Mutations in a nanobody modeled against a gamma-butyrobetaine hydroxylase-like domain

The surface covered by the nanobody comprised the target's N-terminal segment and first strand, together with a second strand and the loop following it. The target was a gamma-butyrobetaine hydroxylase-like N-terminal domain-containing protein from Gammaproteobacteria. All structures were computed, and every effect on binding is a prediction drawn from them, not a measurement.

Target sequence: MDAPSALRNSRSETVLRLEWADGERQALSHARLRGACPCAQCKAARLRGVIATVDPDVRLERIALQGYGVQLVFSDGHERGIYPWDYLRELGGTP

Starting nanobody: QVQLQESGGGSVQAGGSLRLSCVASGSISIIESRDWYRQAPGKQRELVAGIGSDGSIGYGDFVKGRFTISRDNAKNTVYLQMDSLKPEDTAVYYCAAYLLDSEGIIRLYWGHGTQVTVSS

Backbone model:
Amino acid sequence: MDAPSALRNSRSETVLRLEWADGERQALSHARLRGACPCAQCKAARLRGVIATVDPDVRLERIALQGYGVQLVFSDGHERGIYPWDYLRELGGTP
Amino acid sequence: QVQLQESGGGSVQAGGSLRLSCVASGSISIIESRDWYRQAPGKQRELVAGIGSDGSIGYGDFVKGRFTISRDNAKNTVYLQMDSLKPEDTAVYYCAAYLLDSEGIIRLYWGHGTQVTVSS
């Protein structure tokens, strides 16, 4: 499991930028991250086939590092998701 | 410029204990997390434990239950208590920190590492 060497949240571009130890760089939109939230509530909704409508204007407000990943706090008040580093890397590698 | 220095490594018999320390010094900006990683010969570096600025703690699944991370903010020091050590725990142990720089980028910094050797 690789941790990123750098993170930068851009509210103006609405992306979270990640650089990994091997130099790979990713930009994940705030809406993509919100729609991919791995918390139990969001996972359950996706497994039931519910089409989640993500507000395209949602913003990533705060990042809290957790050692193995990062908790993301969004402008819609959702803060339950902890994104493991391998999950984040897979999100940036898959459209 | 931040400097991270590990100490407390050494040789111990299987079943023994060690306590690692990591002191942060220099131009310390905002600390977002303090972490321990390890790297055994021929293996990738892997997370052992981390503690966030809010005090939340995470362990790698591999070592959870035998090791305990803690910190002393007054001394800018993080600790790793390692109990019930196994030969498989033999590795170089690195402390690491995520720091927010003046450009708004959270960057990962590494210490020099300390060797832990567990004999059967």

Residues were numbered sequentially along each chain, not by an antibody scheme. At the start, the binder's CDR3 ran alongside target residues Pro4 to Arg8, CDR1 rested on target Leu65, and CDR2 reached target Gln66. The binder's framework residue Leu47 lay against target Met1, Gly67 and Tyr68. Each trial mutated the binder and compared the variant with the reference, meaning the best design up to that point.

Trial 1 introduced L108S in CDR3, where Leu108 had rested against target Ser5 and shared a main-chain hydrogen bond with it. The predicted effect was much weaker binding. The variant could not be placed reliably on the target. Serine has the same backbone groups as leucine, so the hydrophobic side chain probably helped hold this stretch in position for pairing.

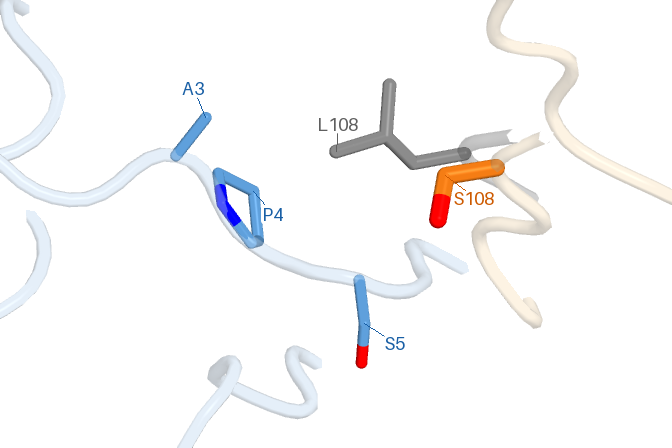
L108S superposed on the earlier pose near target Ala3, Pro4 and Ser5, with the old side chain gray, the new one orange and target residues blue. The close-ups each come from a single predicted structure, whose polar contacts are dashed; the text counts only contacts that most of the models share.

Trial 2 made I105D in CDR3, replacing an isoleucine that lay against target Arg8. Predicted affinity slipped. Asp105 kept that contact and formed a salt bridge with Arg8, while binder Arg107 settled against target Ala6. The cost of stripping water from the charged groups may have outweighed their attraction.

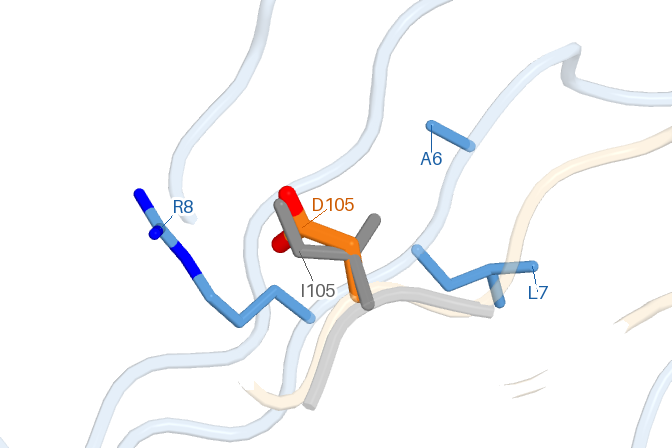
I105D with target Ala6, Leu7 and Arg8.

Trial 3 combined G52L in CDR2 with I106E and L108N in CDR3. Gly52 had grazed target Leu65, while Ile106 and Leu108 had made side-chain contacts and backbone hydrogen bonds with target Leu7 and Ser5, respectively. The variant behaved in the model as a severely compromised binder. No dependable complex emerged. Polar replacements along the paired strand were a plausible cause, although the mutations were not separated.

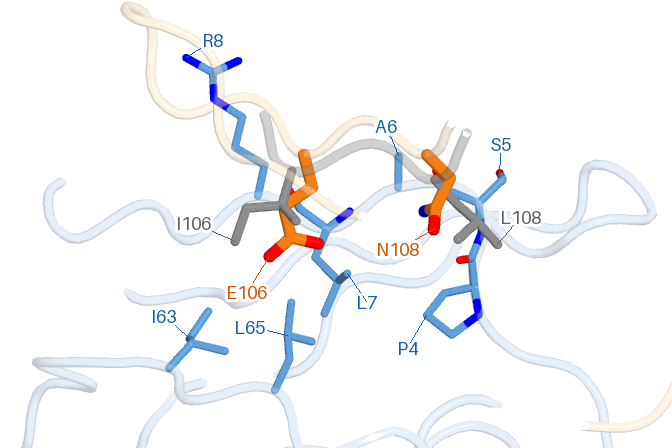
I106E and L108N overlaid on the earlier pose, with target Pro4 to Arg8, Ile63 and Leu65.

Trial 4 brought together S33R, Y98M and I106V. Ser33 in CDR1 had touched target Leu65, and Ile106 had paired with target Leu7. Tyr98 in CDR3 had nestled against target Pro4, Leu7 and Leu65 and hydrogen-bonded to the Pro4 backbone. The prediction was far worse binding. The binding mode became uncertain, perhaps because removing the ring and shortening residue 106 left the target's leucines poorly covered, or because arginine crowded them.

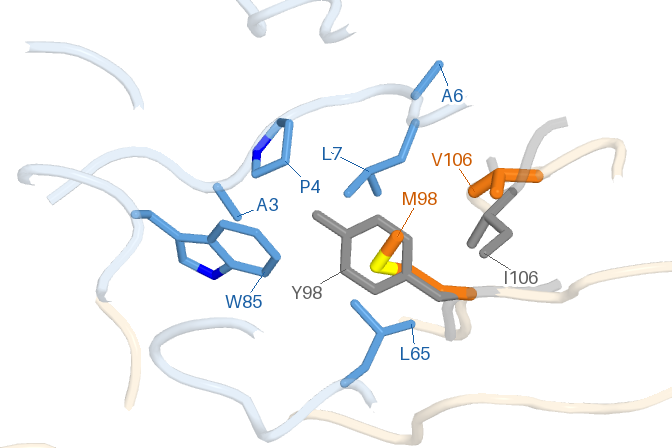
Y98M and I106V superposed on the earlier pose, with target residues including Pro4, Leu7 and Leu65.

Trial 5 tested S33T, R107K and L108V. Ser33 had contacted target Leu65, Arg107 in CDR3 had brushed target Ser5 and Ala6, and Leu108 had paired with Ser5. Modeling suggested that the binder lost much of its affinity. Conservative as the mutations were, no convincing pose was found. Valine may have been too short to replace Leu108, but its share of the loss was unknown.

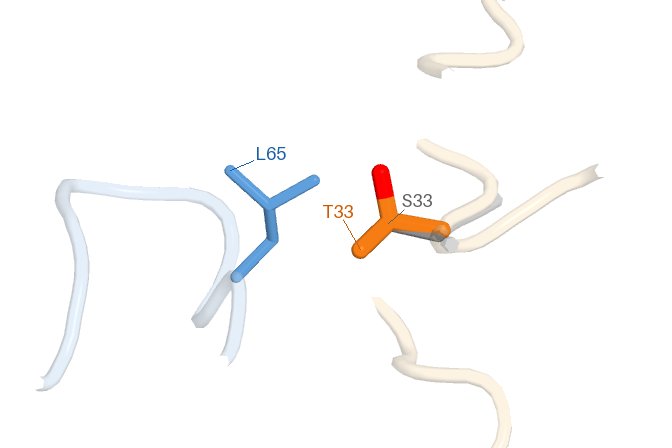
S33T overlaid on the earlier pose beside target Leu65.

Trial 6 made Y98F, E103Y and I105M, all in CDR3. Tyr98 had hydrogen-bonded to target Pro4 and covered the nearby leucines, Glu103 had no lasting contact, and Ile105 had leaned on target Arg8. In predicted binding, the advantage went to the reference. Phe98 still met target Pro4, Leu7 and Leu65 and added Ala3 and Trp85, but lacked the hydrogen bond. Tyr103 stayed clear, Met105 remained on Arg8, and binder Ser33 left Leu65. The missing hydroxyl was one possible explanation.

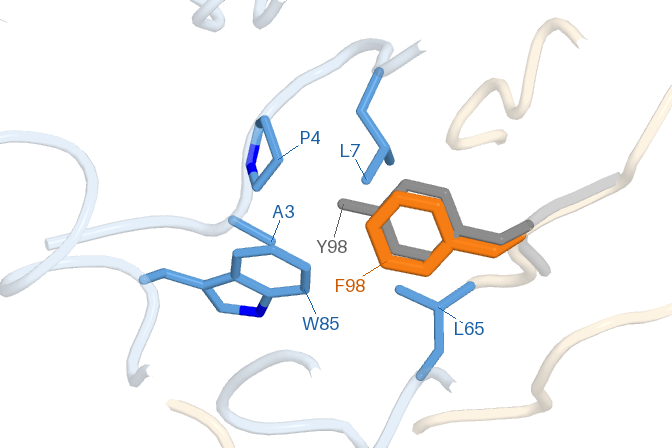
Y98F with target Ala3, Pro4, Leu7, Leu65 and Trp85.

Trial 7 combined D35N, Y98I and L108Y. Asp35 in CDR1 had only skimmed target Gly67, whereas Tyr98 and Leu108 had hydrogen-bonded to the backbone of target Pro4 and Ser5, respectively. Binding was expected to become far weaker. The model settled on no trustworthy arrangement. The new CDR3 side chains, though largely hydrophobic, may have had unsuitable shapes.

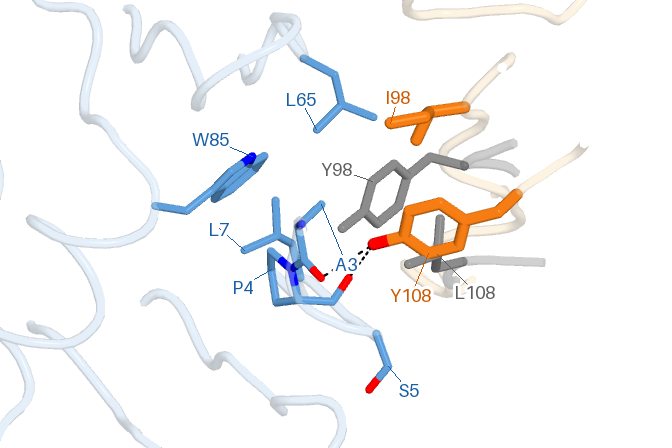
Y98I and L108Y with target residues including Pro4, Ser5, Leu7 and Leu65.

Trial 8 introduced S56R in CDR2, where serine had hydrogen-bonded to target Gln66. Predicted affinity climbed. Arg56 lay along Gln66 and formed a hydrogen bond with target Gln71. Its greater reach across this polar patch may have helped. S56R was carried forward in the new reference.

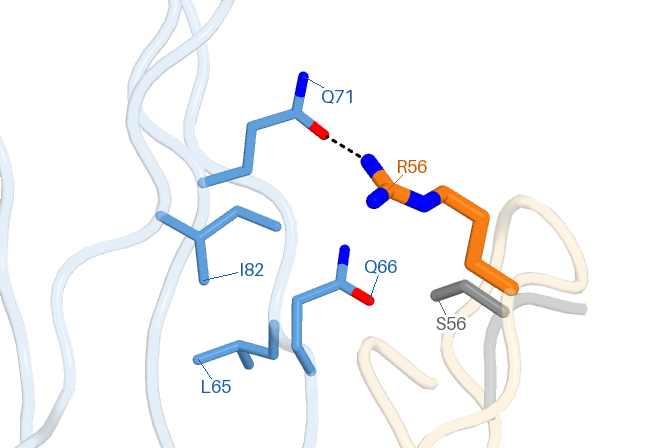
S56R with target Leu65, Gln66, Gln71 and Ile82.

Trial 9 tested D35E, Y98G and L108V. Asp35 had grazed target Gly67, Tyr98 had bonded to target Pro4 and covered Leu7 and Leu65, and Leu108 had paired with target Ser5. The variant was modeled as a greatly impaired binder. Its position on the target was unresolved. Glycine would leave a gap where the ring had been, probably compounded by the shorter residue 108.

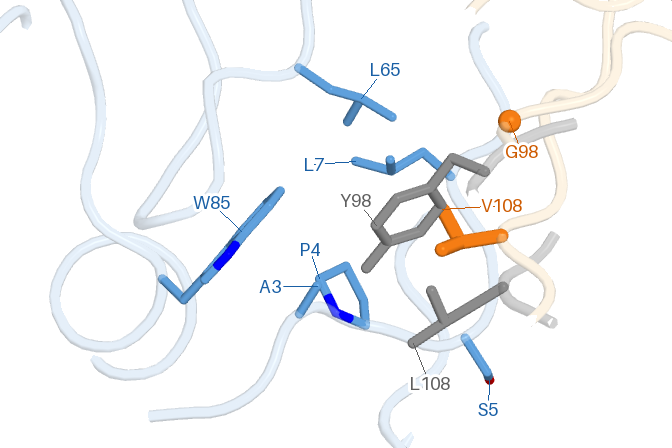
Y98G and L108V with target residues including Pro4, Ser5, Leu7 and Leu65.

Trial 10 made E32L in CDR1, where glutamate had rested on target Leu65. The prediction was essentially no change in binding. Leu32 kept that contact, and binder Asp54 gained a hydrogen bond to target Gln66. Hydrogen bonds from binder Tyr37 to the target Gly67 backbone and from binder Arg56 to target Gln71 disappeared. These changes may have offset one another, and the reference was kept.

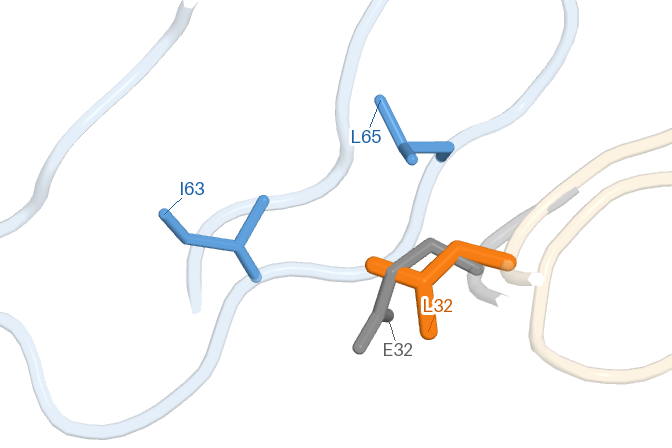
E32L with target Ile63 and Leu65.

Trial 11 introduced E103D, shortening a CDR3 side chain that had marginal contact with target Arg8. Modeling suggested that the binder retained its affinity. Asp103 made no persistent contact, consistent with a position peripheral to the interface. The mutation was not adopted.

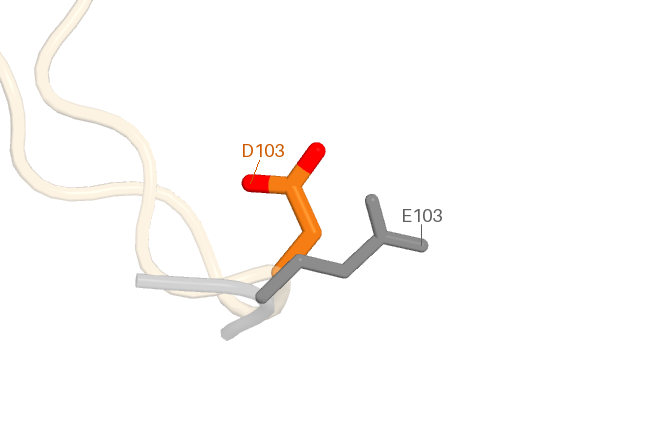
E103D, with no target residue near enough to be drawn.

Trial 12 combined D54N, R56N and I105S. In CDR2, Asp54 had brushed target Ala64 and Gln66, and Arg56 had engaged target Gln66 and Gln71. Ile105 had lain against target Arg8. The computed comparison was a tie, leaving the reference in place. All the new side chains made only glancing contacts, and binder Glu32 left target Leu65. The contacts did not explain the tie, which suggested that neither Arg56 nor Ile105 was indispensable.

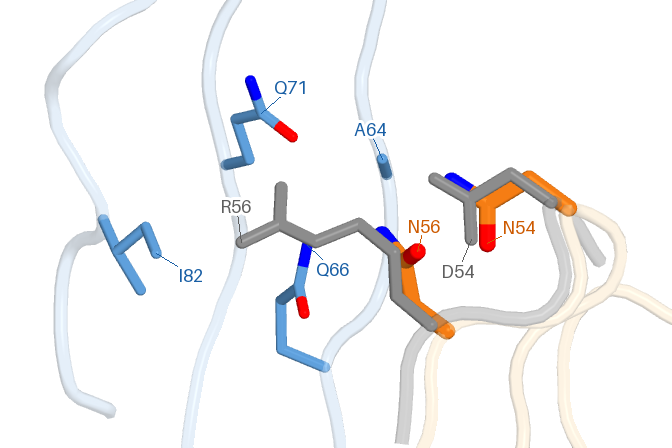
R56N and D54N with target Ala64, Gln66, Gln71 and Ile82.

Trial 13 made Y98R alone, replacing the tyrosine that bonded to the target Pro4 backbone and covered target Leu7 and Leu65. The predicted result was far weaker binding. No credible docking was obtained. Arginine can donate hydrogen bonds, but it probably substituted poorly for an aromatic ring and brought a charge into nonpolar surroundings.

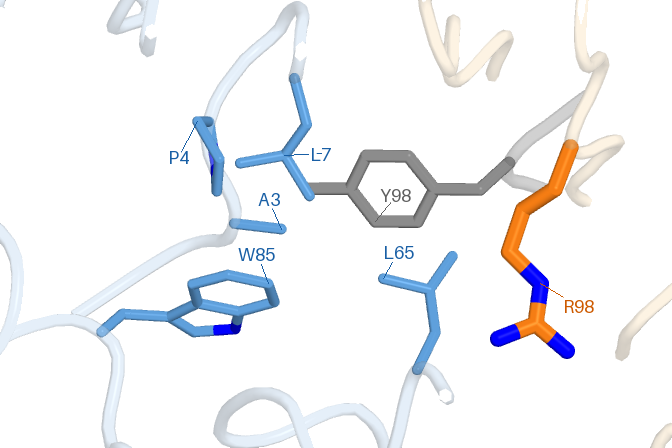
Y98R with target Ala3, Pro4, Leu7, Leu65 and Trp85.

Trial 14 introduced D54F, where aspartate had lightly touched target Ala64 and Gln66. Predicted affinity was preserved. Phe54 lay against target Arg62 and Ala64, while binder Ser53 met Ala64 and hydrogen-bonded to the target Leu65 backbone. Why the added contacts brought no clear gain was not evident, and the reference stood.

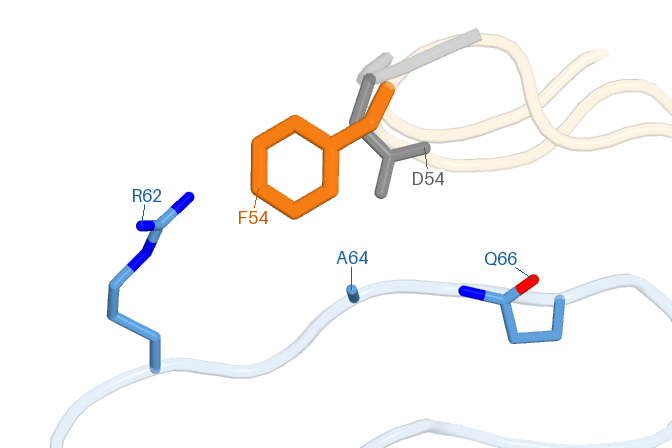
D54F with target Arg62, Ala64 and Gln66.

Trial 15 tested R56L and G58L in CDR2 with G104P in CDR3. Arg56 had engaged target Gln66 and Gln71, Gly58 had no stable contact, and Gly104 had skimmed target Leu7 and Arg8. The variant behaved computationally as a much poorer binder. Leu56 only grazed Gln66, Leu58 met target Gln66 and Tyr68, and Pro104 pressed on Arg8. Proline may have strained the CDR3 backbone, although no mutation could be singled out.

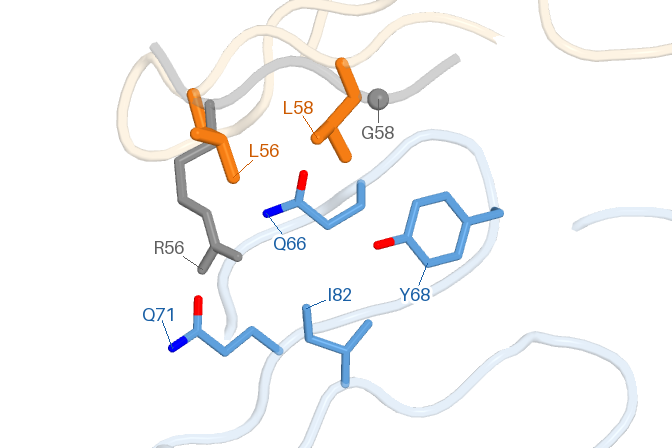
R56L and G58L with target Gln66, Tyr68, Gln71 and Ile82.

Trial 16 combined D35N in CDR1 with S53T and G58Y in CDR2. Asp35 had brushed target Gly67, and neither Ser53 nor Gly58 had held a consistent contact. The computed outlook was for better binding. Thr53 sat against target Ala64 and hydrogen-bonded to the Leu65 backbone, including through its own main chain. Tyr58 covered target Gln66 and Gly67 and bonded to the Gly67 backbone, which Asn35 still only skirted. Binder Tyr37 and Arg56 lost their hydrogen bonds to Gly67 and Gln71, respectively. Closer pairing of CDR2 with this strand and loop probably outweighed those losses, and the three mutations entered the reference together.

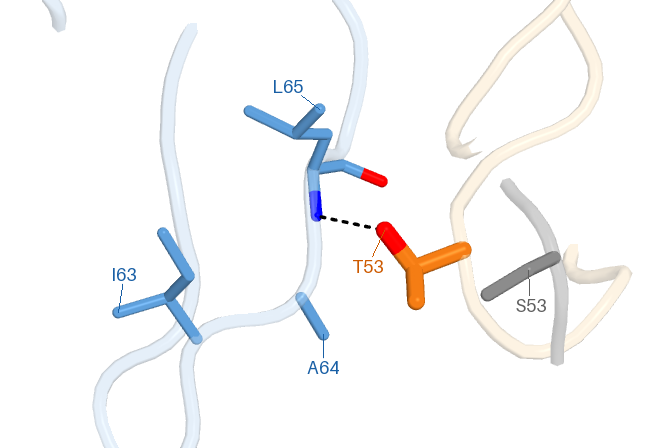
S53T with target Ile63, Ala64 and Leu65.

Trial 17 made I106F, enlarging a residue that rested on target Leu7 and paired with its backbone. Modeling suggested that the binder lost affinity. Phe106 kept those interactions and reached target Leu65, and binder Tyr58 met target Tyr68, but binder Ser33 lost touch with Leu65. The ring may have crowded a space better fitted by isoleucine.

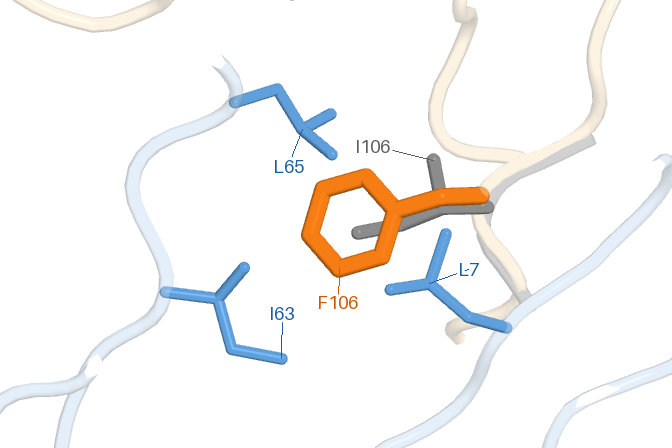
I106F with target Leu7, Ile63 and Leu65.

Trial 18 tested T53S, D54M and R107M. Thr53 had contacted target Ala64 and bonded to Leu65, Asp54 had grazed target Gln71, and Arg107 had brushed target Ser5 and Ala6. Predicted binding favored the reference by a wide margin. The pose shifted, leaving Ser53 with faint contacts and Met107 with none that lasted, while Met54 lay on target Arg62, Ala64 and Val73. Binder Asn35 bonded to target Gly67, and binder Arg56 reached target Arg80 and Ile82. However, binder Ser33 left target Leu65, and binder Leu47 and Tyr58 no longer rested on Gly67. The new contacts apparently did not compensate for the disrupted CDR2 pairing.

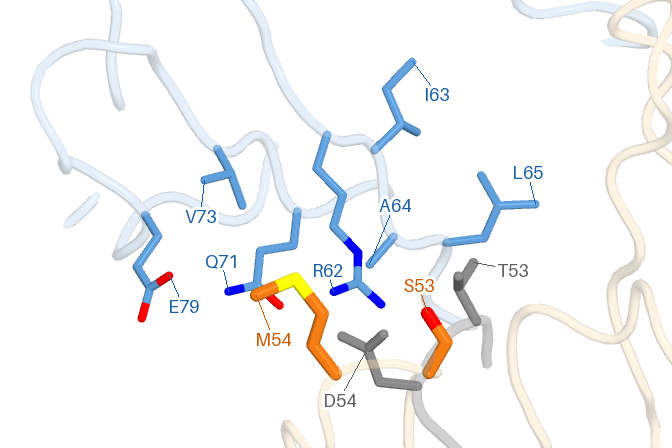
D54M and T53S with target residues including Arg62, Ala64, Leu65 and Val73.

The best design overall came from trial 16 and carried D35N, S53T, S56R and G58Y. It had a confidently modeled interface and was predicted to bind far better than the starting nanobody.

Final nanobody: QVQLQESGGGSVQAGGSLRLSCVASGSISIIESRNWYRQAPGKQRELVAGIGTDGRIYYGDFVKGRFTISRDNAKNTVYLQMDSLKPEDTAVYYCAAYLLDSEGIIRLYWGHGTQVTVSS

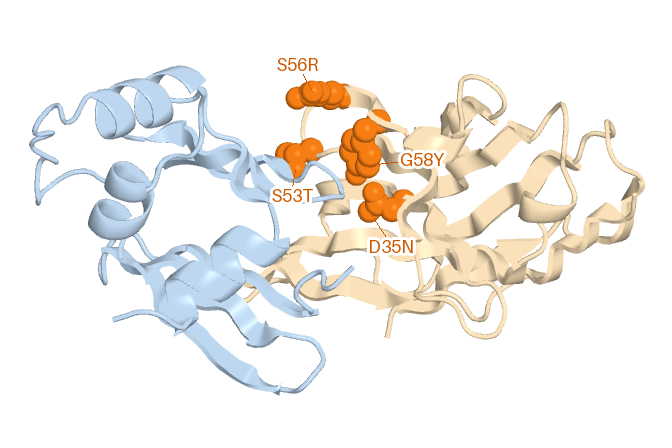
The whole final complex, with the target pale blue, the binder pale orange and side chains differing from the start as orange spheres.

The predictions favored a binder that hydrogen-bonded to the target's backbone along both strands and covered the nonpolar surface around Pro4, Leu7 and Leu65. In CDR3, this meant tyrosine at 98, offering a ring and a hydroxyl, and isoleucine at 106 and leucine at 108, pairing with target Leu7 and Ser5. Every variant altering one of these positions fared worse, although most carried other mutations as well.

In CDR2, the favored combination was a small, branched threonine at 53 against target Ala64 and Leu65 and an aromatic, hydrogen-bonding tyrosine at 58 over target Gln66 and Gly67, accompanied by Asn35 in CDR1. Arginine at 56 improved on serine, though its bond to target Gln71 did not persist. Binder Ser33, Leu47 and Ile105 completed the interface, while positions 32, 54 and 103 tolerated substitution without clear gain. The predictions argued against charge at 98, a small polar residue at 108, a bulky ring at 106 and aspartate at 105, and against assuming that an added salt bridge or extra contact would strengthen binding.